Interviewer: A phenylalanine stands out on a loop near the target's N-terminus. The target is an alkyl hydroperoxide reductase subunit C/thiol-specific antioxidant domain-containing protein from Thermaceae, with this sequence: MDLWEHLGFKRMLIVFEPDLNYLKRFQAHLLSLAERDWLVIVVLSPGSPLRLEGALRERVCVLVDHDGTLRLRYQAAPGTSYAVEKNGRVKQIWSSPPTPADILECSA

The starting binder is an antibody Fv: VH: QVQLVESGAEVKKPGSSVKVSCKASGGTFSKLRISWVRQAPGQGPEWMGGIIVSSGTAKYAPKFQGRVTITADDFAGTVYMELSSLRSEDTAMYYCAKDYYEEGRIYLDVWGKGTTVTVSS VL: QSVLTQPPSVSAAPGQKVTISCSGSSSNIGDNPVSWYQQLPGTAPKLLIYDNSKRASGIPDRFSGSKSGTSATLGITGLQTGDEADYYCGTLDESSGFPLVFGGGTKLTVL

This is the structural model for those sequences.
């Protein structure tokens, strides 16, 4: 998957190495986020044990950072999160993953 | 090197539908993003919508939402645009074009030669 | 009609220079790269300029582009009769959420 593939189509929430409990908080909000053109992208390191099921697997994009170039480009530690506008500019950075309410507030 | 060829010209009656194909060659089809642009006589181009071939994700301009459907067939190497409930003002040249979307930029770097859809009673 | 405004026509003699303007807003030209397209009579548009000022492959250096604030300009020097065409600007428009909007076009006549 190419990170820029949705440029102009979607806003992106890029979340580096979240835990599953965090992602489950999104489950009830996935449709609302999608209706506002948010794409949730989870970036994992190689060998991550994280497995998505159900609506999370269908609606959340998973990207594996095999060579570490994404973590280096974004200077990301686990939990680092980026809100990216449709034009590719970073609107907001969080050191830990934002809630769905934080995301919806960012798009307002 | 990507080349795009639309299907042939069509004459349609009001209220009917048209489905235009766009065959891609000379590249990796699954990596394409394809836009559909129409141009009525004497007017500028108008972006109708587009598709990310790898995922099948489509986006439509609000003016066409509900009337246009864009799909991709990996096996045939072809993107389709279907416009329903045709009206006389839908008479235009219809183009498919390849999006360039890397490096935070969007522009249409390869265009098909277009096909005419005429809606008349 | 379009959020990008171009003059409907411009003209100049062979060998002269012409500029074509494209006016927009902070939600499109102001924050986003501009592309230019040439449409020769009876043909499909083709990419001329991308990323505000970069020429597409095979485009001679007498075509130039620039952007200032919320306006973009296409410049053509050494005009030739074969340059008679319609010219369109294009960019992403954040306010509409479209990945691409076009200007209404400028018809260049070479007299």
């Amino acid at each position: 998957m190419d990170l820029w593939e949705h440029l102009g189509f979607k806003r992106m929430l890029i979340v580096f190495e979240p835990d599953l409990n965090y992602l489950k908080r999104f489950q009830a909000h996935l449709l609302s986020l999608a209706e506002r053109d948010w794409l949730v992208i989870v970036v994992l390191s190689p060998g991550s044990p994280l497995r998505l099921e159900g609506a999370l697997r269908e609606r959340v994009c998973v990207l594996v950072d095999h060579d570490g170039t994404l973590r280096l480009r974004y200077q990301a530690a686990p939990g680092t999160s980026y809100a990216v506008e449709k034009n590719g500019r970073v609107k907001q950075i969080w050191s830990s993953p934002p809630t769905p309410a934080d995301i919806l507030e960012c798009s307002a | 090197q990507v080349q795009l060829v639309e299907s042939g010209a069509e004459v349609k009656k009001p209220g009917s539908s048209v489905k235009v194909s766009c065959k891609a060659s000379g590249g990796t089809f699954s990596k394409l993003r394809i836009s559909w642009v129409r141009q009525a006589p004497g007017q500028g181009p108008e972006w109708m919508g587009g598709i990310i071939v790898s995922s099948g994700t489509a986006k439509y301009a609000p003016k066409f939402q509900g009337r246009v459907t864009i799909t991709a067939d990996d096996f045939a190497g072809t993107v389709y645009m279907e416009l329903s409930s045709l009206r006389s003002e839908d008479t235009a040249m219809y183009y498919c074009a390849k999006d360039y979307y890397e490096e935070g930029r969007i522009y249409l770097d390869v265009w098909g030669k277009g096909t005419t859809v005429t809606v008349s009673s | 009609q379009s959020v990008l405004t171009q003059p409907p026509s411009v003209s100049a003699a062979p060998g002269q220079k012409v500029t074509i303007s494209c006016s927009g807003s902070s939600s499109n030209i102001g924050d986003n790269p501009v592309s230019w397209y040439q449409q020769l009579p009876g043909t499909a548009p083709k990419l001329l300029i991308y990323d505000n000022s970069k020429r597409a492959s095979g485009i001679p250096d007498r075509f130039s582009g620039s952007k200032s604030g919320t306006s973009a300009t296409l410049g053509i020097t050494g005009l030739q009769t074969g340059d008679e065409a319609d010219y369109y600007c294009g960019t992403l428009d954040e306010s509409s959420g479209f990945p691409l909007v076009f200007g209404g076009g400028t018809k260049l006549t070479v007299l």

How does it meet that phenylalanine?

Designer: All the structures and outcomes here are computed, and none comes from an assay. Numbering runs sequentially along each chain, without an antibody scheme. Target Phe9 rests against heavy-chain Arg33, Ile52 and Lys59 and light-chain Pro99. The heavy chain covers much of the target's N-terminal loop, while the light chain also reaches target Asn87 and Arg89 on a second loop.

Interviewer: Each step is compared with the working design, the best so far. What does light-chain Phe98Thr do?

Designer: It is inferior by the score. This CDR-L3 phenylalanine has no steady hold on the target, and the variant cannot be placed reliably, so contacts don't explain the result.

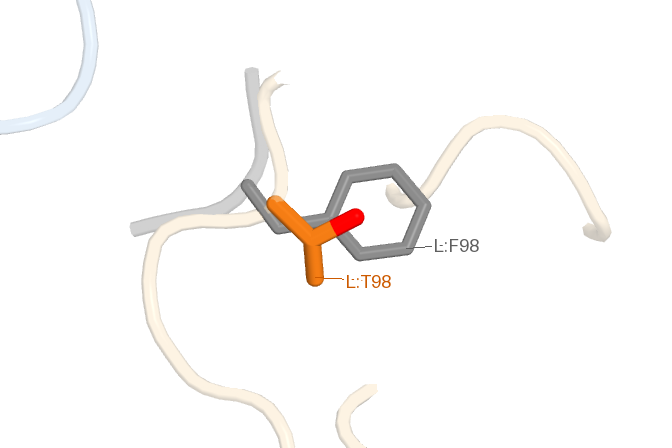
Light-chain Phe98Thr is overlaid on the earlier pose with no target residue near enough to draw; close-ups show old side chains gray, new ones orange and target residues blue. Throughout, dashed lines are the polar contacts of just the one model drawn; the text follows the consensus of the predictions, so the two can differ.

Interviewer: And light-chain Asp31Trp/Pro99Tyr?

Designer: The pair is predicted to destabilize the complex. Asp31 forms a salt bridge with target Arg89, and Pro99 lies against target Gly8 and Phe9. The new pose is uncertain, but lost charge pairing or added bulk could be responsible.

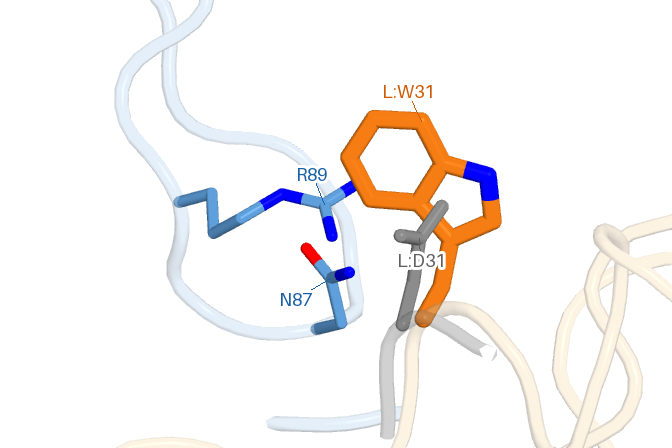
Light-chain Asp31Trp is overlaid on the earlier pose beside target Asn87 and Arg89.

Interviewer: What about heavy-chain Ala58Trp/Tyr101Lys/Ile106Leu?

Designer: By the score, that is inferior. Ala58 grazes target Phe9, Tyr101 covers target Trp4 and Glu5, and Ile106 meets target Leu7. Losing the broad tyrosine ring may matter, though three swaps and no dependable pose leave the cause open.

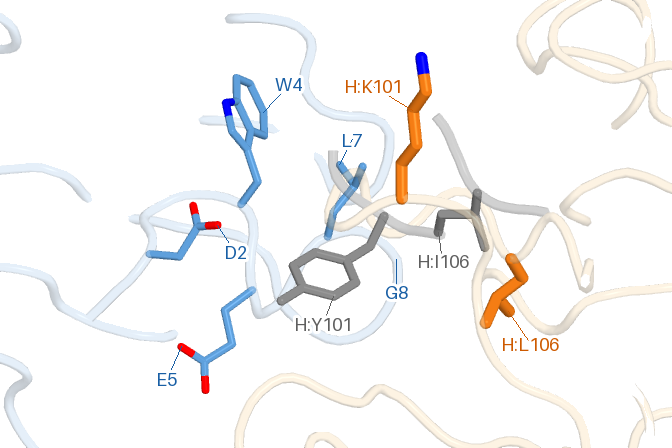
Heavy-chain Tyr101Lys/Ile106Leu is overlaid on the earlier pose with target Asp2, Trp4, Glu5, Leu7 and Gly8.

Interviewer: How does heavy-chain Ile52Leu with light-chain Glu94Asp fare?

Designer: Destabilization is predicted. Ile52, in CDR-H2, fits against target Glu5, His6 and Phe9, while Glu94 hydrogen-bonds to target Asn87. One swap moves a branch and the other shortens an acid. With the pose unresolved, neither can be singled out.

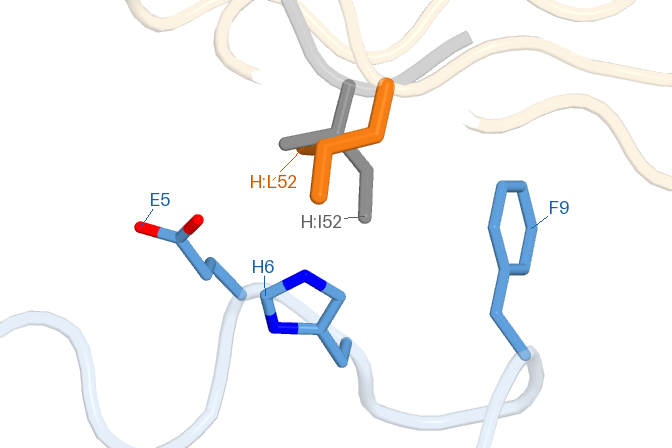
Heavy-chain Ile52Leu is shown with target Glu5, His6 and Phe9.

Interviewer: Heavy-chain Arg105Lys with light-chain Glu94Tyr?

Designer: This step is inferior by the score. Arg105 only brushes target Leu7, and lysine keeps its charge. Replacing the acid that bonds to target Asn87 with a ring seems the bigger disturbance, but there is no trustworthy pose to check.

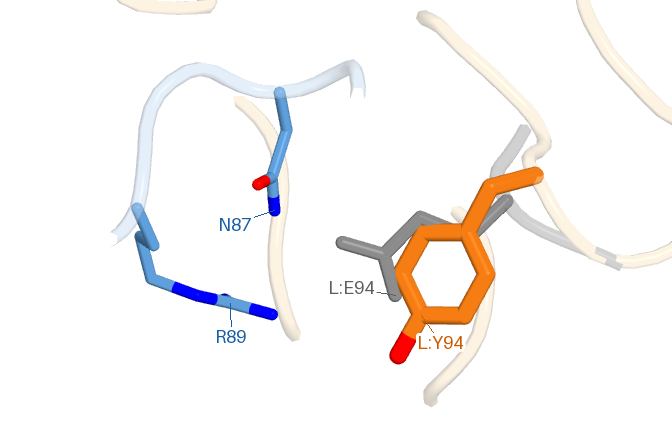
Light-chain Glu94Tyr is overlaid on the earlier pose near target Asn87 and Arg89.

Interviewer: What happens with heavy-chain Gly104Gln?

Designer: It is predicted to destabilize this complex. The CDR-H3 glycine lightly touches target Leu7 and Asn87. The variant's placement is unclear, so the contacts offer no reason.

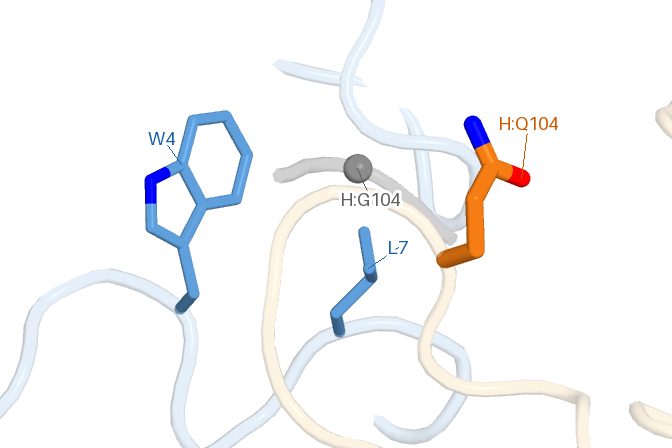
Heavy-chain Gly104Gln is overlaid on the earlier pose beside target Trp4 and Leu7.

Interviewer: And heavy-chain Ile52Leu/Tyr101Leu?

Designer: Inferior by the score, and again without a reliable pose. Both original residues press on the target's N-terminal loop. Leucine is nonpolar but has a different shape from either, which may spoil the fit. The starting sequence remains the working design.

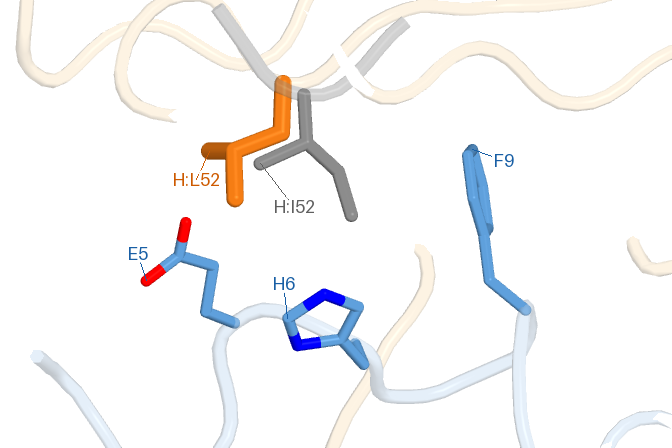
Heavy-chain Ile52Leu is overlaid on the earlier pose with target Glu5, His6 and Phe9.

Interviewer: What does light-chain Gly97Asp do?

Designer: It is far superior by the score and enters the working design. Glycine hardly reaches target Gly8 and Lys86, whereas aspartate forms salt bridges with target Arg11 and Lys86. Those two positive partners apparently outweigh repulsion from nearby target Asp37.

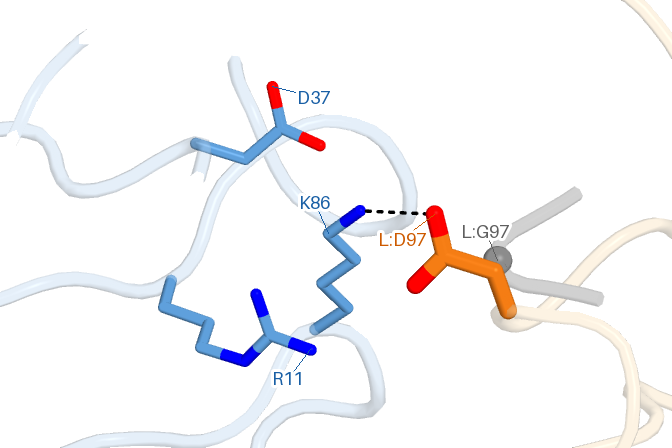
Light-chain Gly97Asp is shown with target Arg11, Asp37 and Lys86.

Interviewer: Heavy-chain Arg33Met/Arg105Pro with light-chain Asn32Ser?

Designer: The combination is predicted to destabilize the complex. Arg33 hydrogen-bonds to the backbone of target Glu5 and Leu7. Methionine lies against target Glu5 and Phe9 but cannot supply those bonds, a plausible cost. Pro105 gains packing on target Leu7 and Asn87, and Ser32 keeps the bond to Asn87.

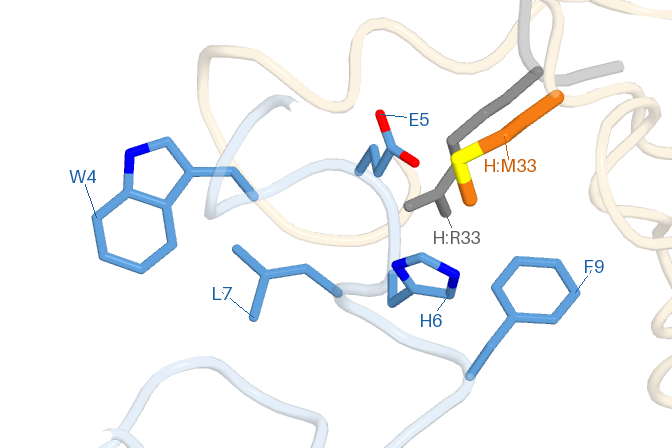
Heavy-chain Arg33Met is shown with target Trp4, Glu5, His6, Leu7 and Phe9.

Interviewer: What about heavy-chain Ser54Arg/Ile106Leu with light-chain Phe98Thr?

Designer: These are predicted to stabilize the complex, and all three carry forward. At heavy-chain position 54, a hydrogen bond to target Glu5 becomes a salt bridge, and the long arginine also reaches target Met1. Leu106 has less contact with target Leu7, and Thr98 gives up the packing that Phe98 now has on target Glu85, Lys86 and Asn87. Meanwhile, light-chain Pro99 regains target Gly8 and Phe9. Arginine is a plausible contributor, but no variant isolates it.

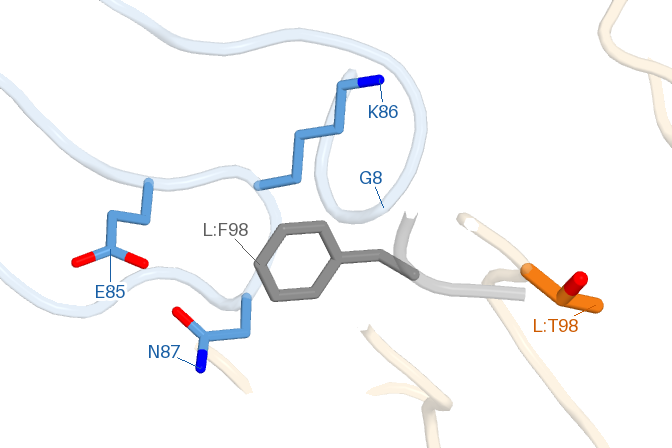
Light-chain Phe98Thr is shown with target Gly8, Glu85, Lys86 and Asn87.

Interviewer: And heavy-chain Ala58Thr/Gly104Gln?

Designer: The pair is superior by the score and joins the working design. Thr58, like alanine, just skims target Phe9. Gln104 extends to target Gly88 and Arg89, and heavy-chain Glu103 settles against target Trp4. Gly104Gln alone is unfavorable in the starting sequence, so its effect may depend on Thr58 or the other swaps now present.

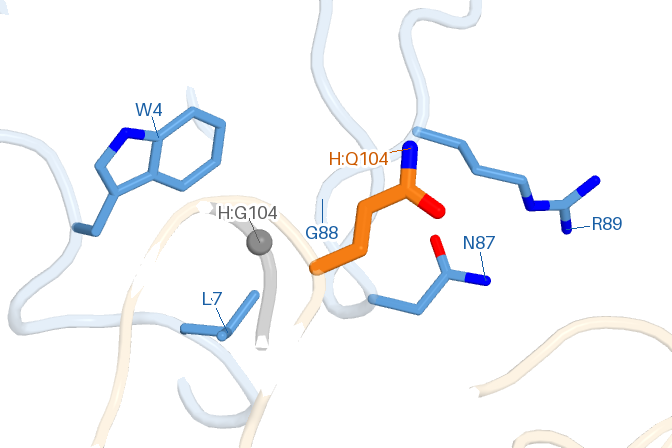
Heavy-chain Gly104Gln is shown with target Trp4, Leu7, Asn87, Gly88 and Arg89.

Interviewer: How about heavy-chain Arg105Leu with light-chain Glu94Asp?

Designer: The score is about level, so neither is kept. Leucine touches target Leu7 as faintly as arginine does. The shorter acid still bonds to target Asn87 and no longer sits near target Glu85, with no evident benefit.

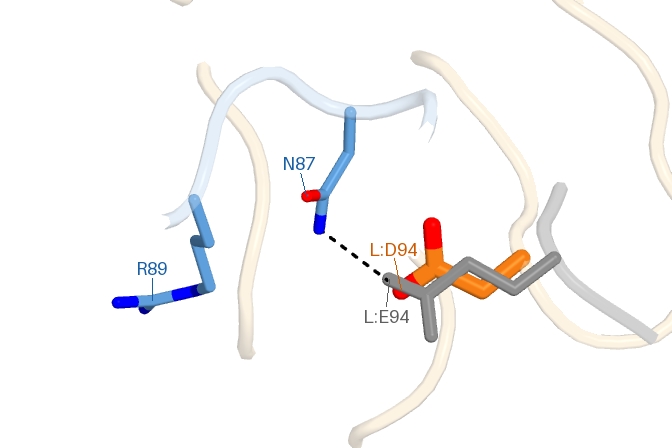
Light-chain Glu94Asp is shown with target Asn87 and Arg89.

Interviewer: Light-chain Ser53Asn?

Designer: Predicted stability hardly moves, and serine stays. Neither side chain at this CDR-L2 position engages the target consistently.

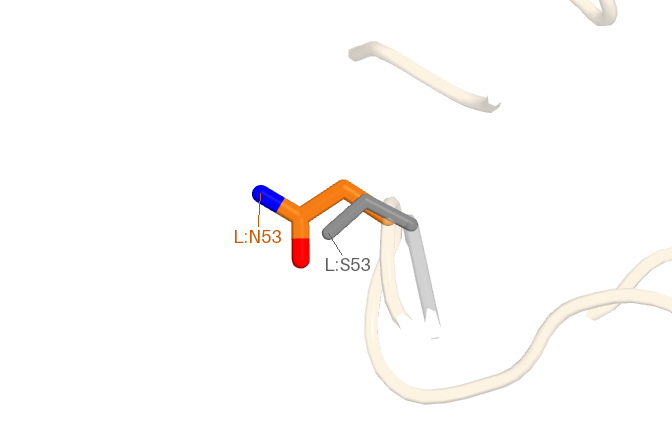
Light-chain Ser53Asn is shown with no target residue near enough to draw.

Interviewer: What comes of heavy-chain Thr57Leu with light-chain Glu94Asp?

Designer: It is roughly equal by the score and is not adopted. Leu57 turns a glancing contact with target Lys10 into packing. Asp94 keeps target Asn87 and adds a salt bridge to target Arg89, but light-chain Asn32 loses its bond to Asn87. The gains and loss may cancel.

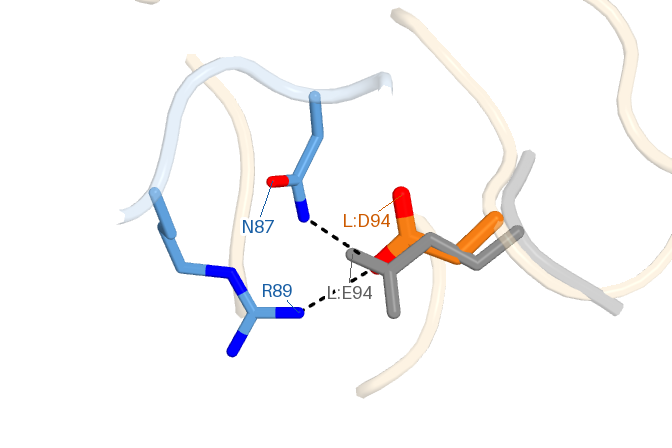
Light-chain Glu94Asp is shown beside target Asn87 and Arg89.

Interviewer: And heavy-chain Arg105Leu alone?

Designer: It leaves predicted stability about the same, so arginine remains. Both residues only graze target Leu7, suggesting that the charge here contributes little.

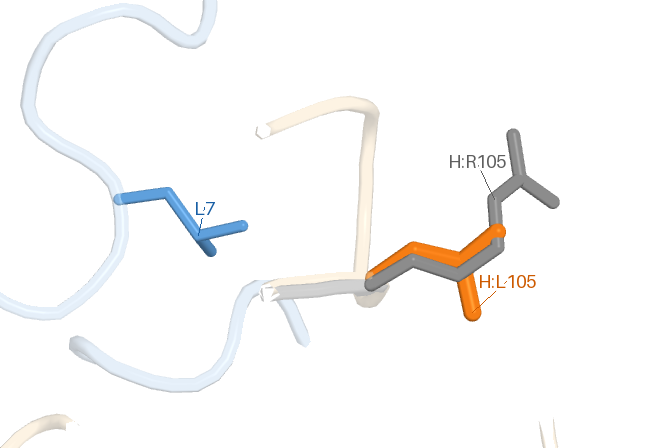
Heavy-chain Arg105Leu is shown with target Leu7.

Interviewer: Heavy-chain Ile52Val with light-chain Pro99Gly?

Designer: That is inferior by the score. Valine keeps target Glu5 and Phe9 but loses His6, and glycine lets go of target Gly8 and Phe9. Heavy-chain Trp47 picks up Phe9, and heavy-chain Ser55 and Thr57 bond to His6, yet these apparently cannot compensate for the trimmed side chains.

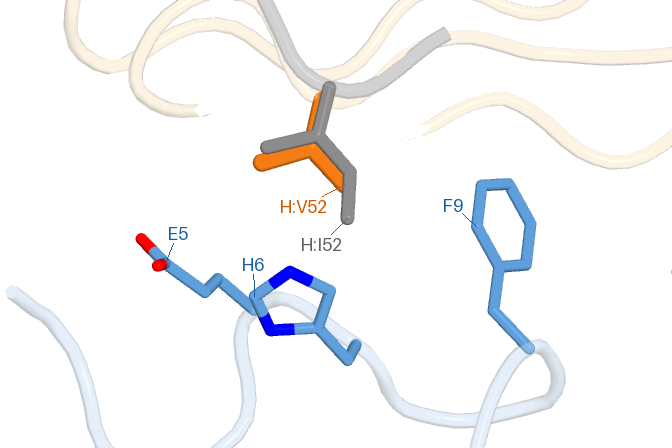
Heavy-chain Ile52Val is shown with target Glu5, His6 and Phe9.

Interviewer: What about heavy-chain Gly50Met/Thr57Leu/Tyr101Phe?

Designer: The prediction is a destabilized complex. Phe101 retains tyrosine's contacts with target Asp2, Trp4, Glu5 and Leu7. Met50 and Leu57 both move against target Phe9, while heavy-chain Arg33 and light-chain Pro99 lose it. The added bulk may be displacing better-fitting partners.

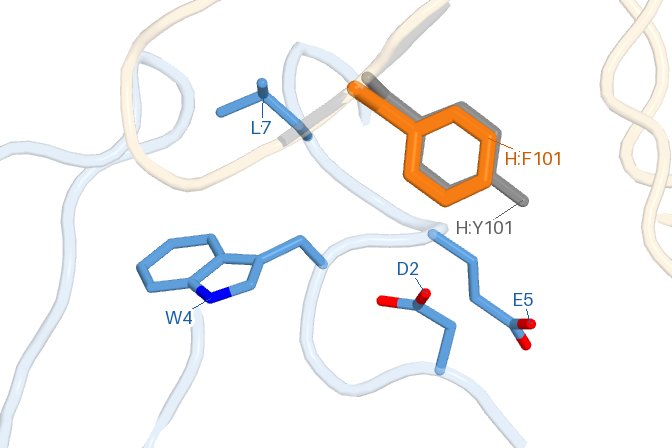
Heavy-chain Tyr101Phe is shown with target Asp2, Trp4, Glu5 and Leu7.

Interviewer: And heavy-chain Leu106Lys?

Designer: It is far inferior by the score. Lysine lies closer against target Leu7 than leucine does, but heavy-chain Gln104 loses target Arg89. A charge beside a nonpolar side chain, with no acid to pair with, is probably costly to bury.

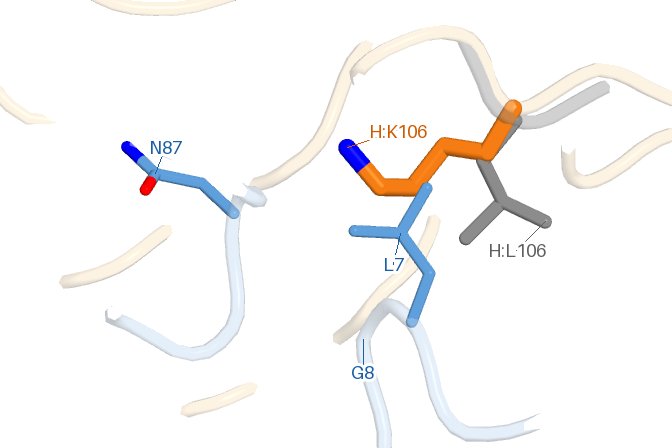
Heavy-chain Leu106Lys is shown with target Leu7, Gly8 and Asn87.

Interviewer: Which design is best overall?

Designer: The one carrying heavy-chain Ser54Arg/Ala58Thr/Gly104Gln/Ile106Leu and light-chain Gly97Asp/Phe98Thr. It is far superior to the start by the score, and its interface is predicted with confidence. Its sequence is: VH: QVQLVESGAEVKKPGSSVKVSCKASGGTFSKLRISWVRQAPGQGPEWMGGIIVRSGTTKYAPKFQGRVTITADDFAGTVYMELSSLRSEDTAMYYCAKDYYEEQRLYLDVWGKGTTVTVSS VL: QSVLTQPPSVSAAPGQKVTISCSGSSSNIGDNPVSWYQQLPGTAPKLLIYDNSKRASGIPDRFSGSKSGTSATLGITGLQTGDEADYYCGTLDESSDTPLVFGGGTKLTVL

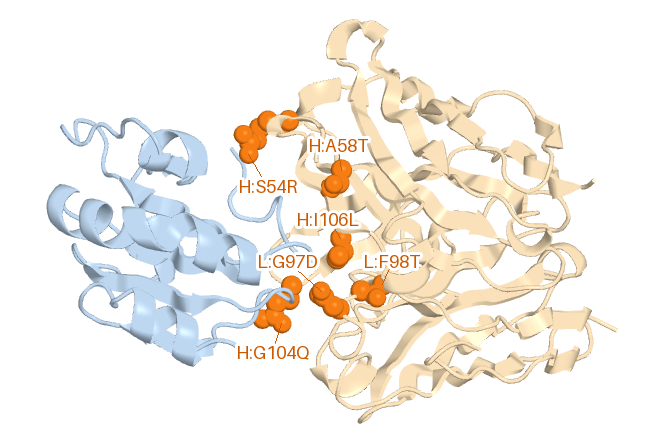
The final complex shows the target in pale blue, the binder in pale orange and the changed side chains as orange spheres.

Interviewer: What does this target want from a binder?

Designer: The predictions favor a grip on both loops. Around target Phe9, they favor the close nonpolar fit of heavy-chain Ile52 and light-chain Pro99. Heavy-chain Arg33 supplies hydrogen bonds to the target backbone, Tyr101 lays a ring against target Trp4 and its neighbors, and Arg54 pairs with target Glu5. Most evidence for these comes from combined swaps.

On the second loop, the clearest gain is an acid at light-chain position 97, facing target Lys86. Light-chain Asp31 pairs with target Arg89, which heavy-chain Gln104 also contacts, and polar side chains at light-chain positions 32 and 94 bond to target Asn87.

The predictions favor keeping heavy-chain position 106 nonpolar, and they argue against lysine there and against crowding or trimming the residues around target Phe9.